User: The surface this nanobody covers consists of short strands, the loop between them and a neighboring helical face. It belongs to a DUF433 domain-containing protein from Cyanobacteriota.

Target: MSQIEIHSITLPLKVDEAGGIRVGQTRVTLDSLLVAYQSGSTPEEIAVQYPTLTLAEIYAGITYYLTHPQQVEEYLDQRRHQAEHRRQQIARDNNLVGLRQRLLDRRQS

Starting nanobody: EVQLLESGGGLVQPGGSLRLSCAASGFDLNKYLLSWVRQAPGKGPEWVSGILVLLDLTYYADSVKGRFTISRDNSKNTLYLQMNSLRAEDTAVYYCARTELNVDDDPPHFDYRGQGTLVTVSS

Here is the predicted structure of the unmutated complex.
């Protein structure tokens, strides 16, 4: 009588220098994969959207999220917060001349 | 007061081992990538290894994969780098650094707070 032999699988997630998580050997982020999943895309539809990913890699990323939901949600929230901060900083920089002029105009007595 | 204090460097023969330590304090480690970055004499910094503390996910440079292991002691807020099978090219000052999670930077901004710890592998 044979027993089922269960082999381990290496998680296809790799941290990059900016603290982002890439899937497989690609530039696709766990963030993008999970946004698609949370928006209702099936793993098969995600594979069409991200042809450099295998279906196995997509399911592995989703499984990682489903087994660590609180930690992954916190990671995603921190990334969104940093992106929001960067977007606001860019908007302020683009308006520096205009803001400076408006502040100078308001100094009239 | 943010602290990242390196220790554990020294002189070792090729093929030897060392364990570096980084005492971290003054910030929420779960909001950062913690890294070991080394700088050999006359060369630029090289990102050796990192750990995304919140998710316990790691990175290793190709030059050190299979020889170095990054780890963390949950009770001490201490980051470790176990270095095995050391080579002459591993000779460098090793720094502990933190990086805020960042979607927009290329390259990353490493925040260093210590003086580093020197590893010398004699040939």
């Amino acid at each position: 009588m044979s027993q089922i032999e269960i082999h381990s699988i290496t998680l296809p997630l790799k941290v990059d220098e900016a603290g982002g998580i890439r899937v497989g050997q690609t530039r696709v982020t766990l963030d993008s994969l999970l946004v698609a999943y949370q928006s209702g895309s099936t793993p098969e539809e995600i594979a069409v959207q991200y042809p450099t990913l295998t279906l196995a890699e997509i399911y592995a990323g989703i499984t990682y999220y489903l087994t660590h939901p609180q930690q992954v949600e916190e990671y995603l929230d921190q990334r969104r917060h940093q992106a929001e901060h960067r977007r606001q900083q860019i908007a302020r920089d683009n308006n520096l001349v205009g803001l400076r002029q408006r502040l100078l105009d308001r100094r009239q007595s | 007061e943010v602290q990242l204090l390196e220790s554990g460097g020294g002189l070792v023969q090729p093929g030897g081992s060392l364990r570096l330590s980084c005492a971290a304090s003054g910030f929420d480690l779960n909001k950062y990538l913690l890294s070991w970055v080394r700088q050999a004499p006359g060369k630029g910094p090289e990102w050796v290894s990192g750990i995304l503390v919140l998710l316990d996910l790691t990175y290793y440079a190709d030059s050190v994969k299979g020889r170095f292991t990054i780890s963390r002691d949950n009770s001490k807020n201490t980051l470790y780098l176990q270095m095995n099978s050391l080579r002459a090219e591993d000779t460098a000052v090793y720094y502990c650094a933190r990086t805020e999670l960042n979607v927009d930077d290329d390259p990353p901004h490493f925040d260093y707070r210590g003086q580093g710890t020197l590893v010398t592998v004699s040939s």

How do they meet?

Model: The binder's CDR2 leucines lie against target Val15, Ile21, Val72 and Tyr75, while CDR3 spans the target's Ala18 loop and Arg79 helix. Numbering is sequential along each chain, with no antibody scheme. All structures and binding effects here are computed, not measured. Each round is compared with the reference, the best design so far.

User: What does N102R do in CDR3?

Model: Predicted binding is improved, and N102R joins the reference. Arginine keeps asparagine's backbone hydrogen bond with target Ala18, rests against that residue and adds a backbone hydrogen bond to Arg79. Binder Asp105 also gains a salt bridge with target Arg22. These gains apparently outweigh having the target's positive Arg86 nearby.

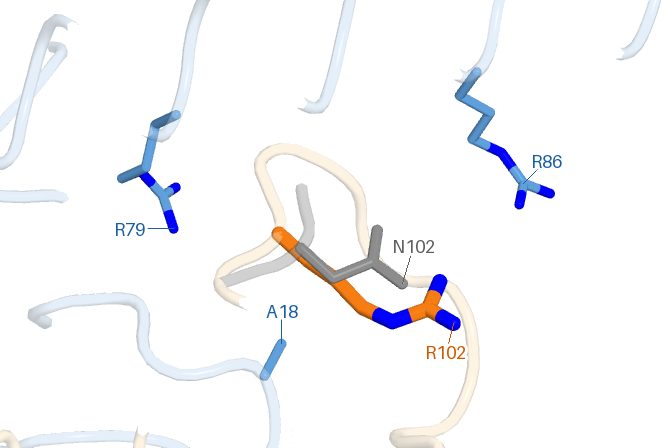
N102R with target Ala18, Arg79 and Arg86, showing the old side chain in gray, the new in orange and target residues in blue. Throughout, dashed lines are the polar contacts of just the one model drawn; a bond that most other predictions lack is treated as absent in the text.

User: What about L55R in CDR2?

Model: L55R is predicted to be severely damaging. Leucine sits against target Gln71, Val72 and Tyr75, with a backbone hydrogen bond to Tyr64. The variant cannot be placed reliably, but this largely hydrophobic patch probably accommodates a charge poorly.

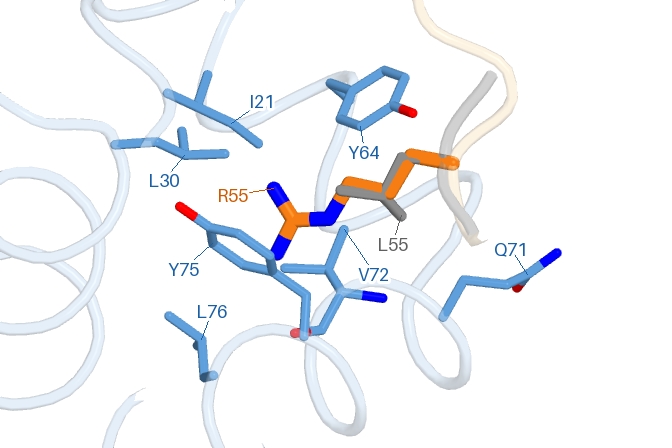
L55R overlaid on the reference pose, near target Tyr64, Gln71, Val72 and Tyr75.

User: And Y59S, also in CDR2?

Model: Predicted binding is much stronger, so Y59S is carried forward. Both residues touch target Val15, but serine also hydrogen-bonds to its backbone. The short side chain seems to put a hydroxyl where the strand can use it. Binder Leu57 gains contact with target Val15, and binder Leu101 with target Tyr75.

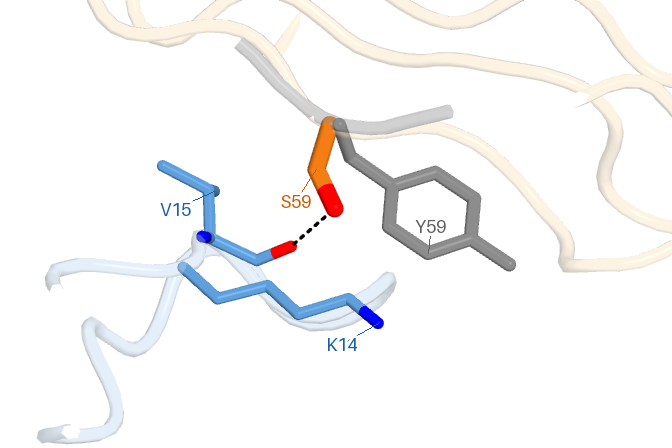
Y59S beside target Lys14 and Val15.

User: How does L54W/L101H fare?

Model: The pair is predicted to be very harmful. In the reference, CDR2 Leu54 leans on target Glu74 and Tyr75, and CDR3 Leu101 on target Gly19, Tyr75 and Arg79. No dependable arrangement emerges for the variant. Extra bulk or polarity around Tyr75 may be responsible, though neither swap can be singled out.

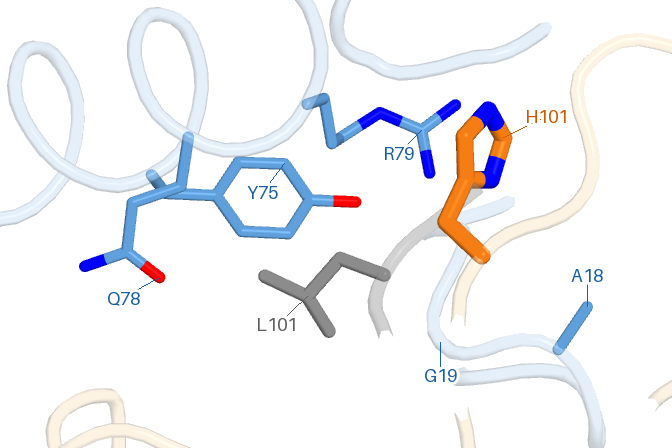
L101H overlaid on the reference pose, near target Gly19, Tyr75 and Arg79.

User: What happens with L57F/V103F?

Model: Predicted binding is reduced. In CDR2, Phe57 keeps leucine's contacts with target Val15 and Ile21 and reaches Leu11, Leu13 and Tyr64. In CDR3, Phe103 stays on target Arg79 but trades Ala83 for Thr29. The broader contact does not explain the decline, which could come from either swap.

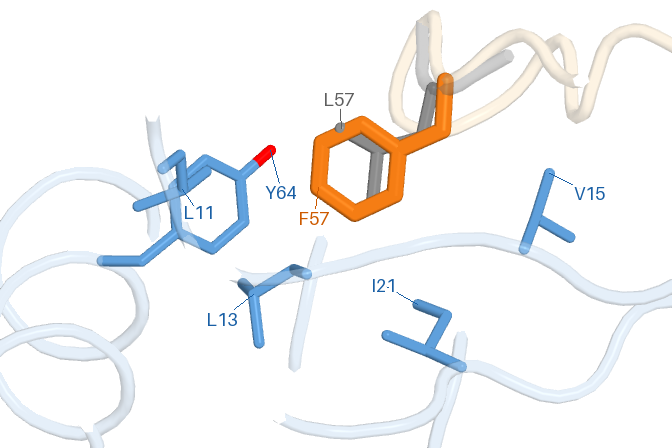
L57F among target Leu11, Leu13, Val15, Ile21 and Tyr64.

User: And V103L alone?

Model: Predicted binding is essentially unchanged, and the reference keeps valine. Leucine meets the same target residues, Arg79 and Ala83, suggesting room for a slightly larger aliphatic side chain but no reward for it.

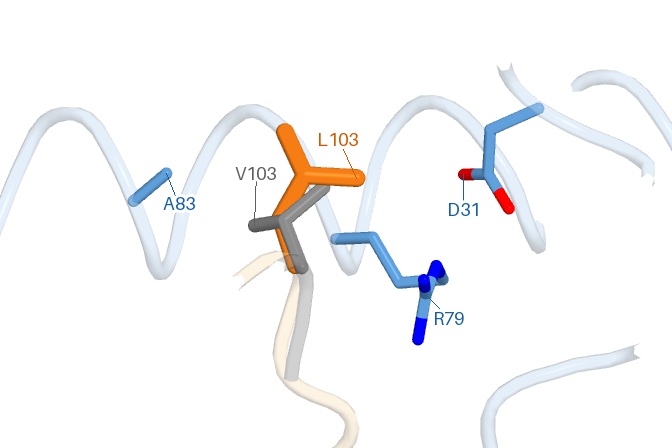
V103L with target Asp31, Arg79 and Ala83.

User: What does S59Y/E100P do?

Model: Predicted binding is far weaker. Tyrosine loses serine's hydrogen bond and only grazes target Val15. In CDR3, proline gives up glutamate's contact with target Gln82 and just brushes Ala18. The earlier Y59S round suggests that restoring tyrosine explains at least part of the loss, while proline's share is unknown.

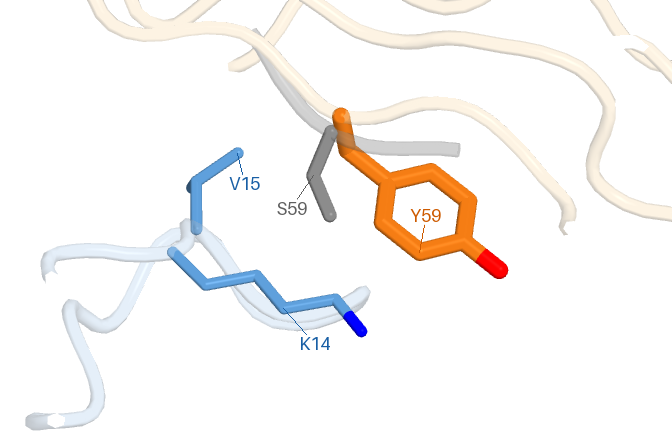
S59Y beside target Lys14 and Val15.

User: How about L55V?

Model: L55V is predicted to be strongly deleterious. Valine touches target Tyr64 and Gln71 and makes a backbone hydrogen bond to Tyr64, but loses leucine's contacts with Val72 and Tyr75. Taken with L55R, this suggests that the site needs both nonpolar character and leucine's reach.

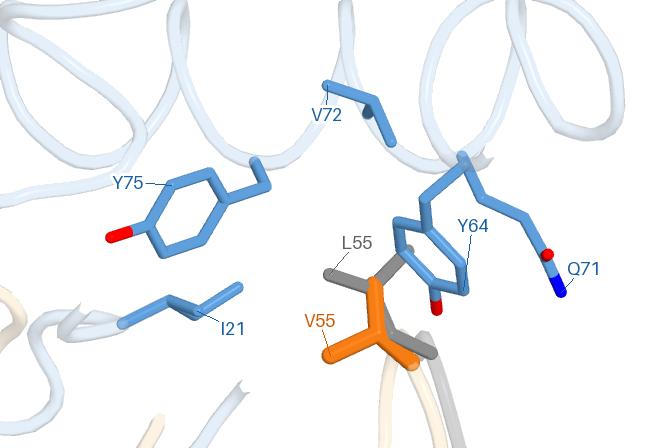
L55V among target Ile21, Tyr64, Gln71, Val72 and Tyr75.

User: What comes of R102K/P108Q in CDR3?

Model: Together they are predicted to be harmful. Lysine keeps the charge but has no lasting target contact, losing the backbone hydrogen bond to Arg79. Glutamine retains proline's contact with target Ala18 but not Glu17. Either loss could matter, and this round cannot separate them.

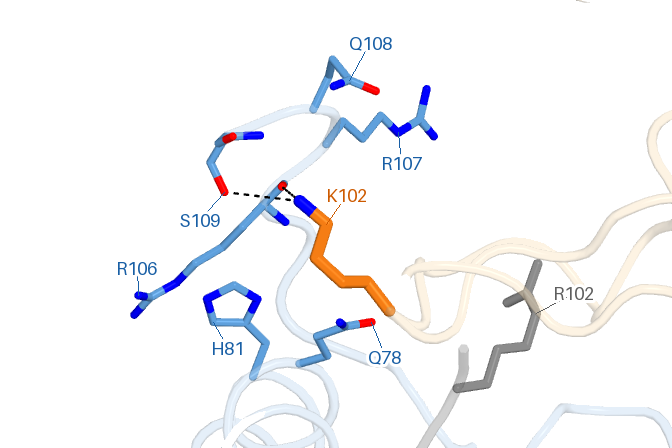
R102K with the reference binder overlaid on the new pose, showing target Gln78, His81 and Arg106 through Ser109.

User: And D105T/P107E, in the same loop?

Model: The pair is predicted to be beneficial, and both swaps enter the reference. Threonine gives up the salt bridge that Asp105 makes at this stage with target Arg27. It only skims target Ala18, as does Glu107, which replaces a proline with no stable contact.

The gains lie elsewhere: binder Arg102 meets target Gln82, and binder Val103 leaves target Ala83 for Asp31 and a backbone-to-backbone hydrogen bond with Arg79. CDR3 may be settling differently against the helix, though neither swap can take the credit alone.

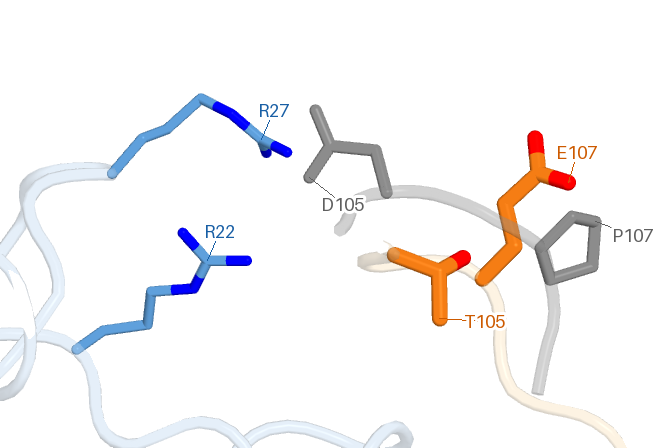
D105T/P107E with target Arg22 and Arg27.

User: What does R102Q do to this reference?

Model: Predicted binding is weaker. Glutamine preserves the backbone hydrogen bond to target Arg79 but lacks arginine's contacts with Gln82 and Arg86. Next door, binder Val103 loses its own bond to Arg79. Arginine's long, flat-tipped side chain seems worth more here than relief from charge repulsion.

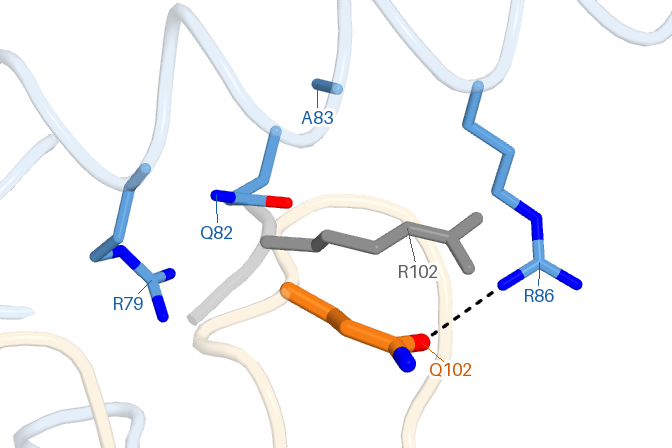
R102Q with target Arg79, Gln82, Ala83 and Arg86.

User: How does D104E in CDR3 compare?

Model: D104E is predicted to be deleterious. Aspartate rests on target Ala83, whereas glutamate finds no consistent partner, and binder Arg102 comes away from target Gln82. Since the charge is the same, the extra length probably fits poorly beside the helix.

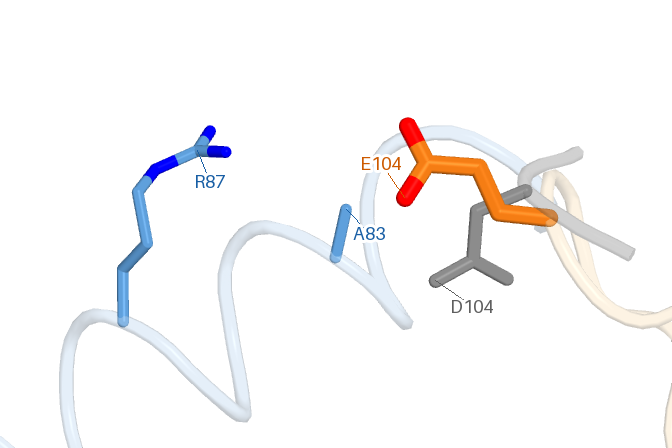
D104E near target Ala83 and Arg87.

User: And D106E?

Model: This swap reduces predicted binding. Aspartate forms a salt bridge with target Arg27, while glutamate holds no steady contact. Binder Val103 also loses its backbone bond to target Arg79. The salt bridge appears to depend on where the carboxylate sits, so keeping the charge is not enough.

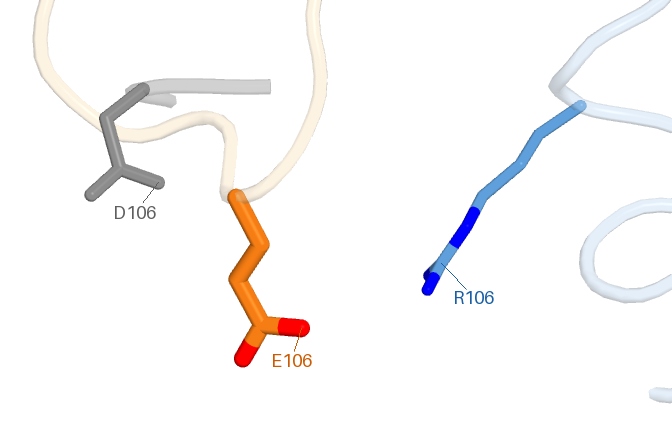
D106E with the reference binder overlaid on the new pose, showing target Arg106.

User: What about P108M?

Model: P108M is predicted to be highly damaging. Proline lies against target Glu17 and Ala18, but methionine keeps only Glu17, and binder Thr99 loses Ala18 too. Proline's ring restricts the backbone and may hold CDR3 in a shape that suits this target loop, which would also fit the round containing P108Q.

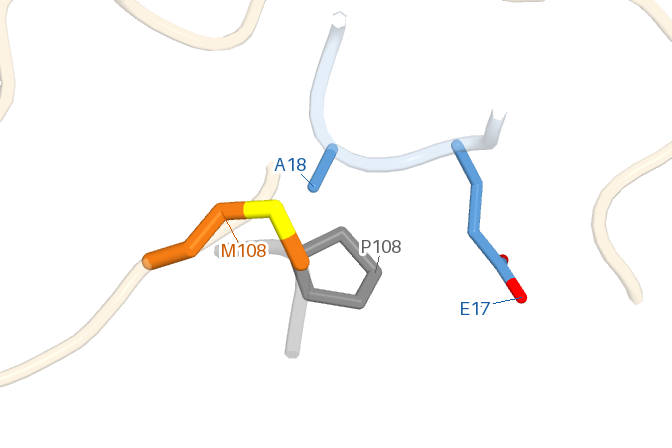
P108M with the reference binder overlaid on the new pose, beside target Glu17 and Ala18.

User: What does L33Y do in CDR1?

Model: Predicted binding is sharply reduced. Tyrosine keeps leucine's contacts with target Glu17 and Gly19, adds Val15 and Ala18, and hydrogen-bonds to the Asp16 backbone. Meanwhile, binder Leu101 loses target Tyr75. The ring may disturb neighboring packing, but the contacts alone do not account for so large a drop.

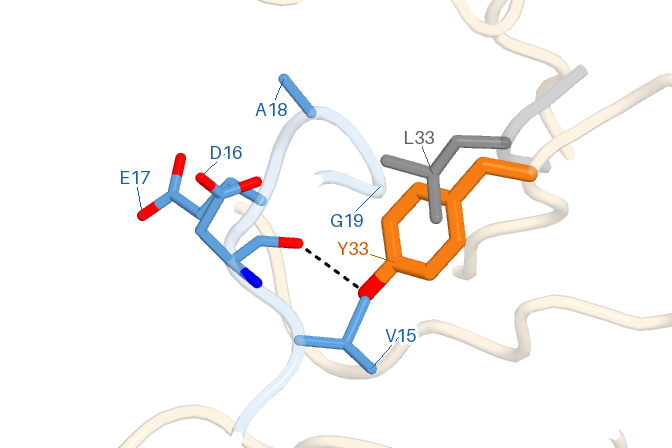
L33Y against target Val15 through Gly19.

User: And L101N in CDR3?

Model: With L101N, predicted binding is much weaker. Asparagine still touches target Tyr75 and Arg79, even hydrogen-bonding to the latter, but loses Gly19. Binder Val103 also loses target Asp31 and its backbone bond with Arg79. A polar amide is probably a poor substitute for leucine between the target's loop and helix.

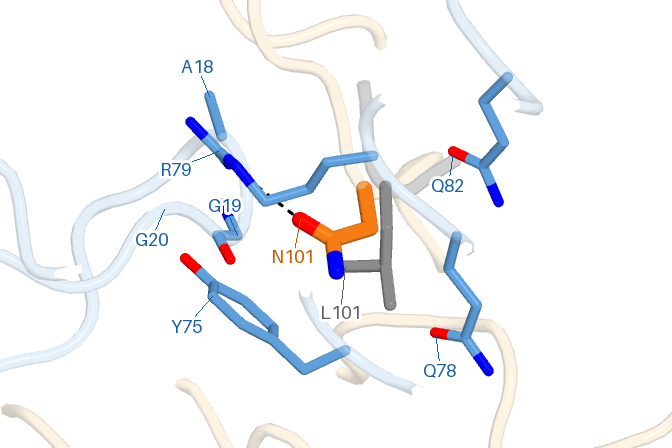
L101N with target Ala18, Gly19, Tyr75, Gln78 and Arg79.

User: Which design ranks highest, and what does this target want?

Model: The best carries Y59S/N102R/D105T/P107E. Its predicted binding is much stronger than that of the starting nanobody, and its interface is modelled with confidence.

Best design: EVQLLESGGGLVQPGGSLRLSCAASGFDLNKYLLSWVRQAPGKGPEWVSGILVLLDLTSYADSVKGRFTISRDNSKNTLYLQMNSLRAEDTAVYYCARTELRVDTDEPHFDYRGQGTLVTVSS

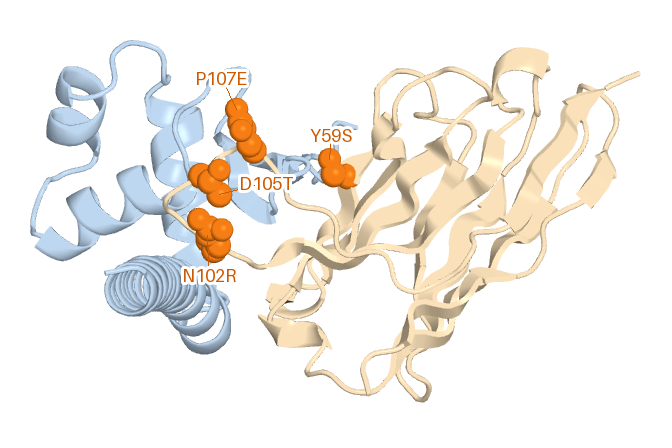
The whole complex, with the target in pale blue, the binder in pale orange and the Y59S/N102R/D105T/P107E side chains as orange spheres.

The predictions favor a core of leucines around target Tyr75. The evidence is clearest for binder Leu55 and Leu101, with Leu52 and Leu54 alongside. Against the target's strand and loop, they favor a small hydrogen-bonding serine at binder position 59, leucine at 33 and proline at 108.

Along the helix, they favor arginine at binder position 102, valine or leucine at 103 and aspartate at 104. Binder Asp106 supplies the salt bridge to target Arg27, and the flanking Thr105 and Glu107 are favored as a pair, probably through loop shape.

They argue against charging or shortening binder Leu55, making Leu101 polar, placing tyrosine at 33 or 59, and lengthening either of those aspartates. On this surface, a side chain of fitting size and shape appears to matter more than one that touches more of the target.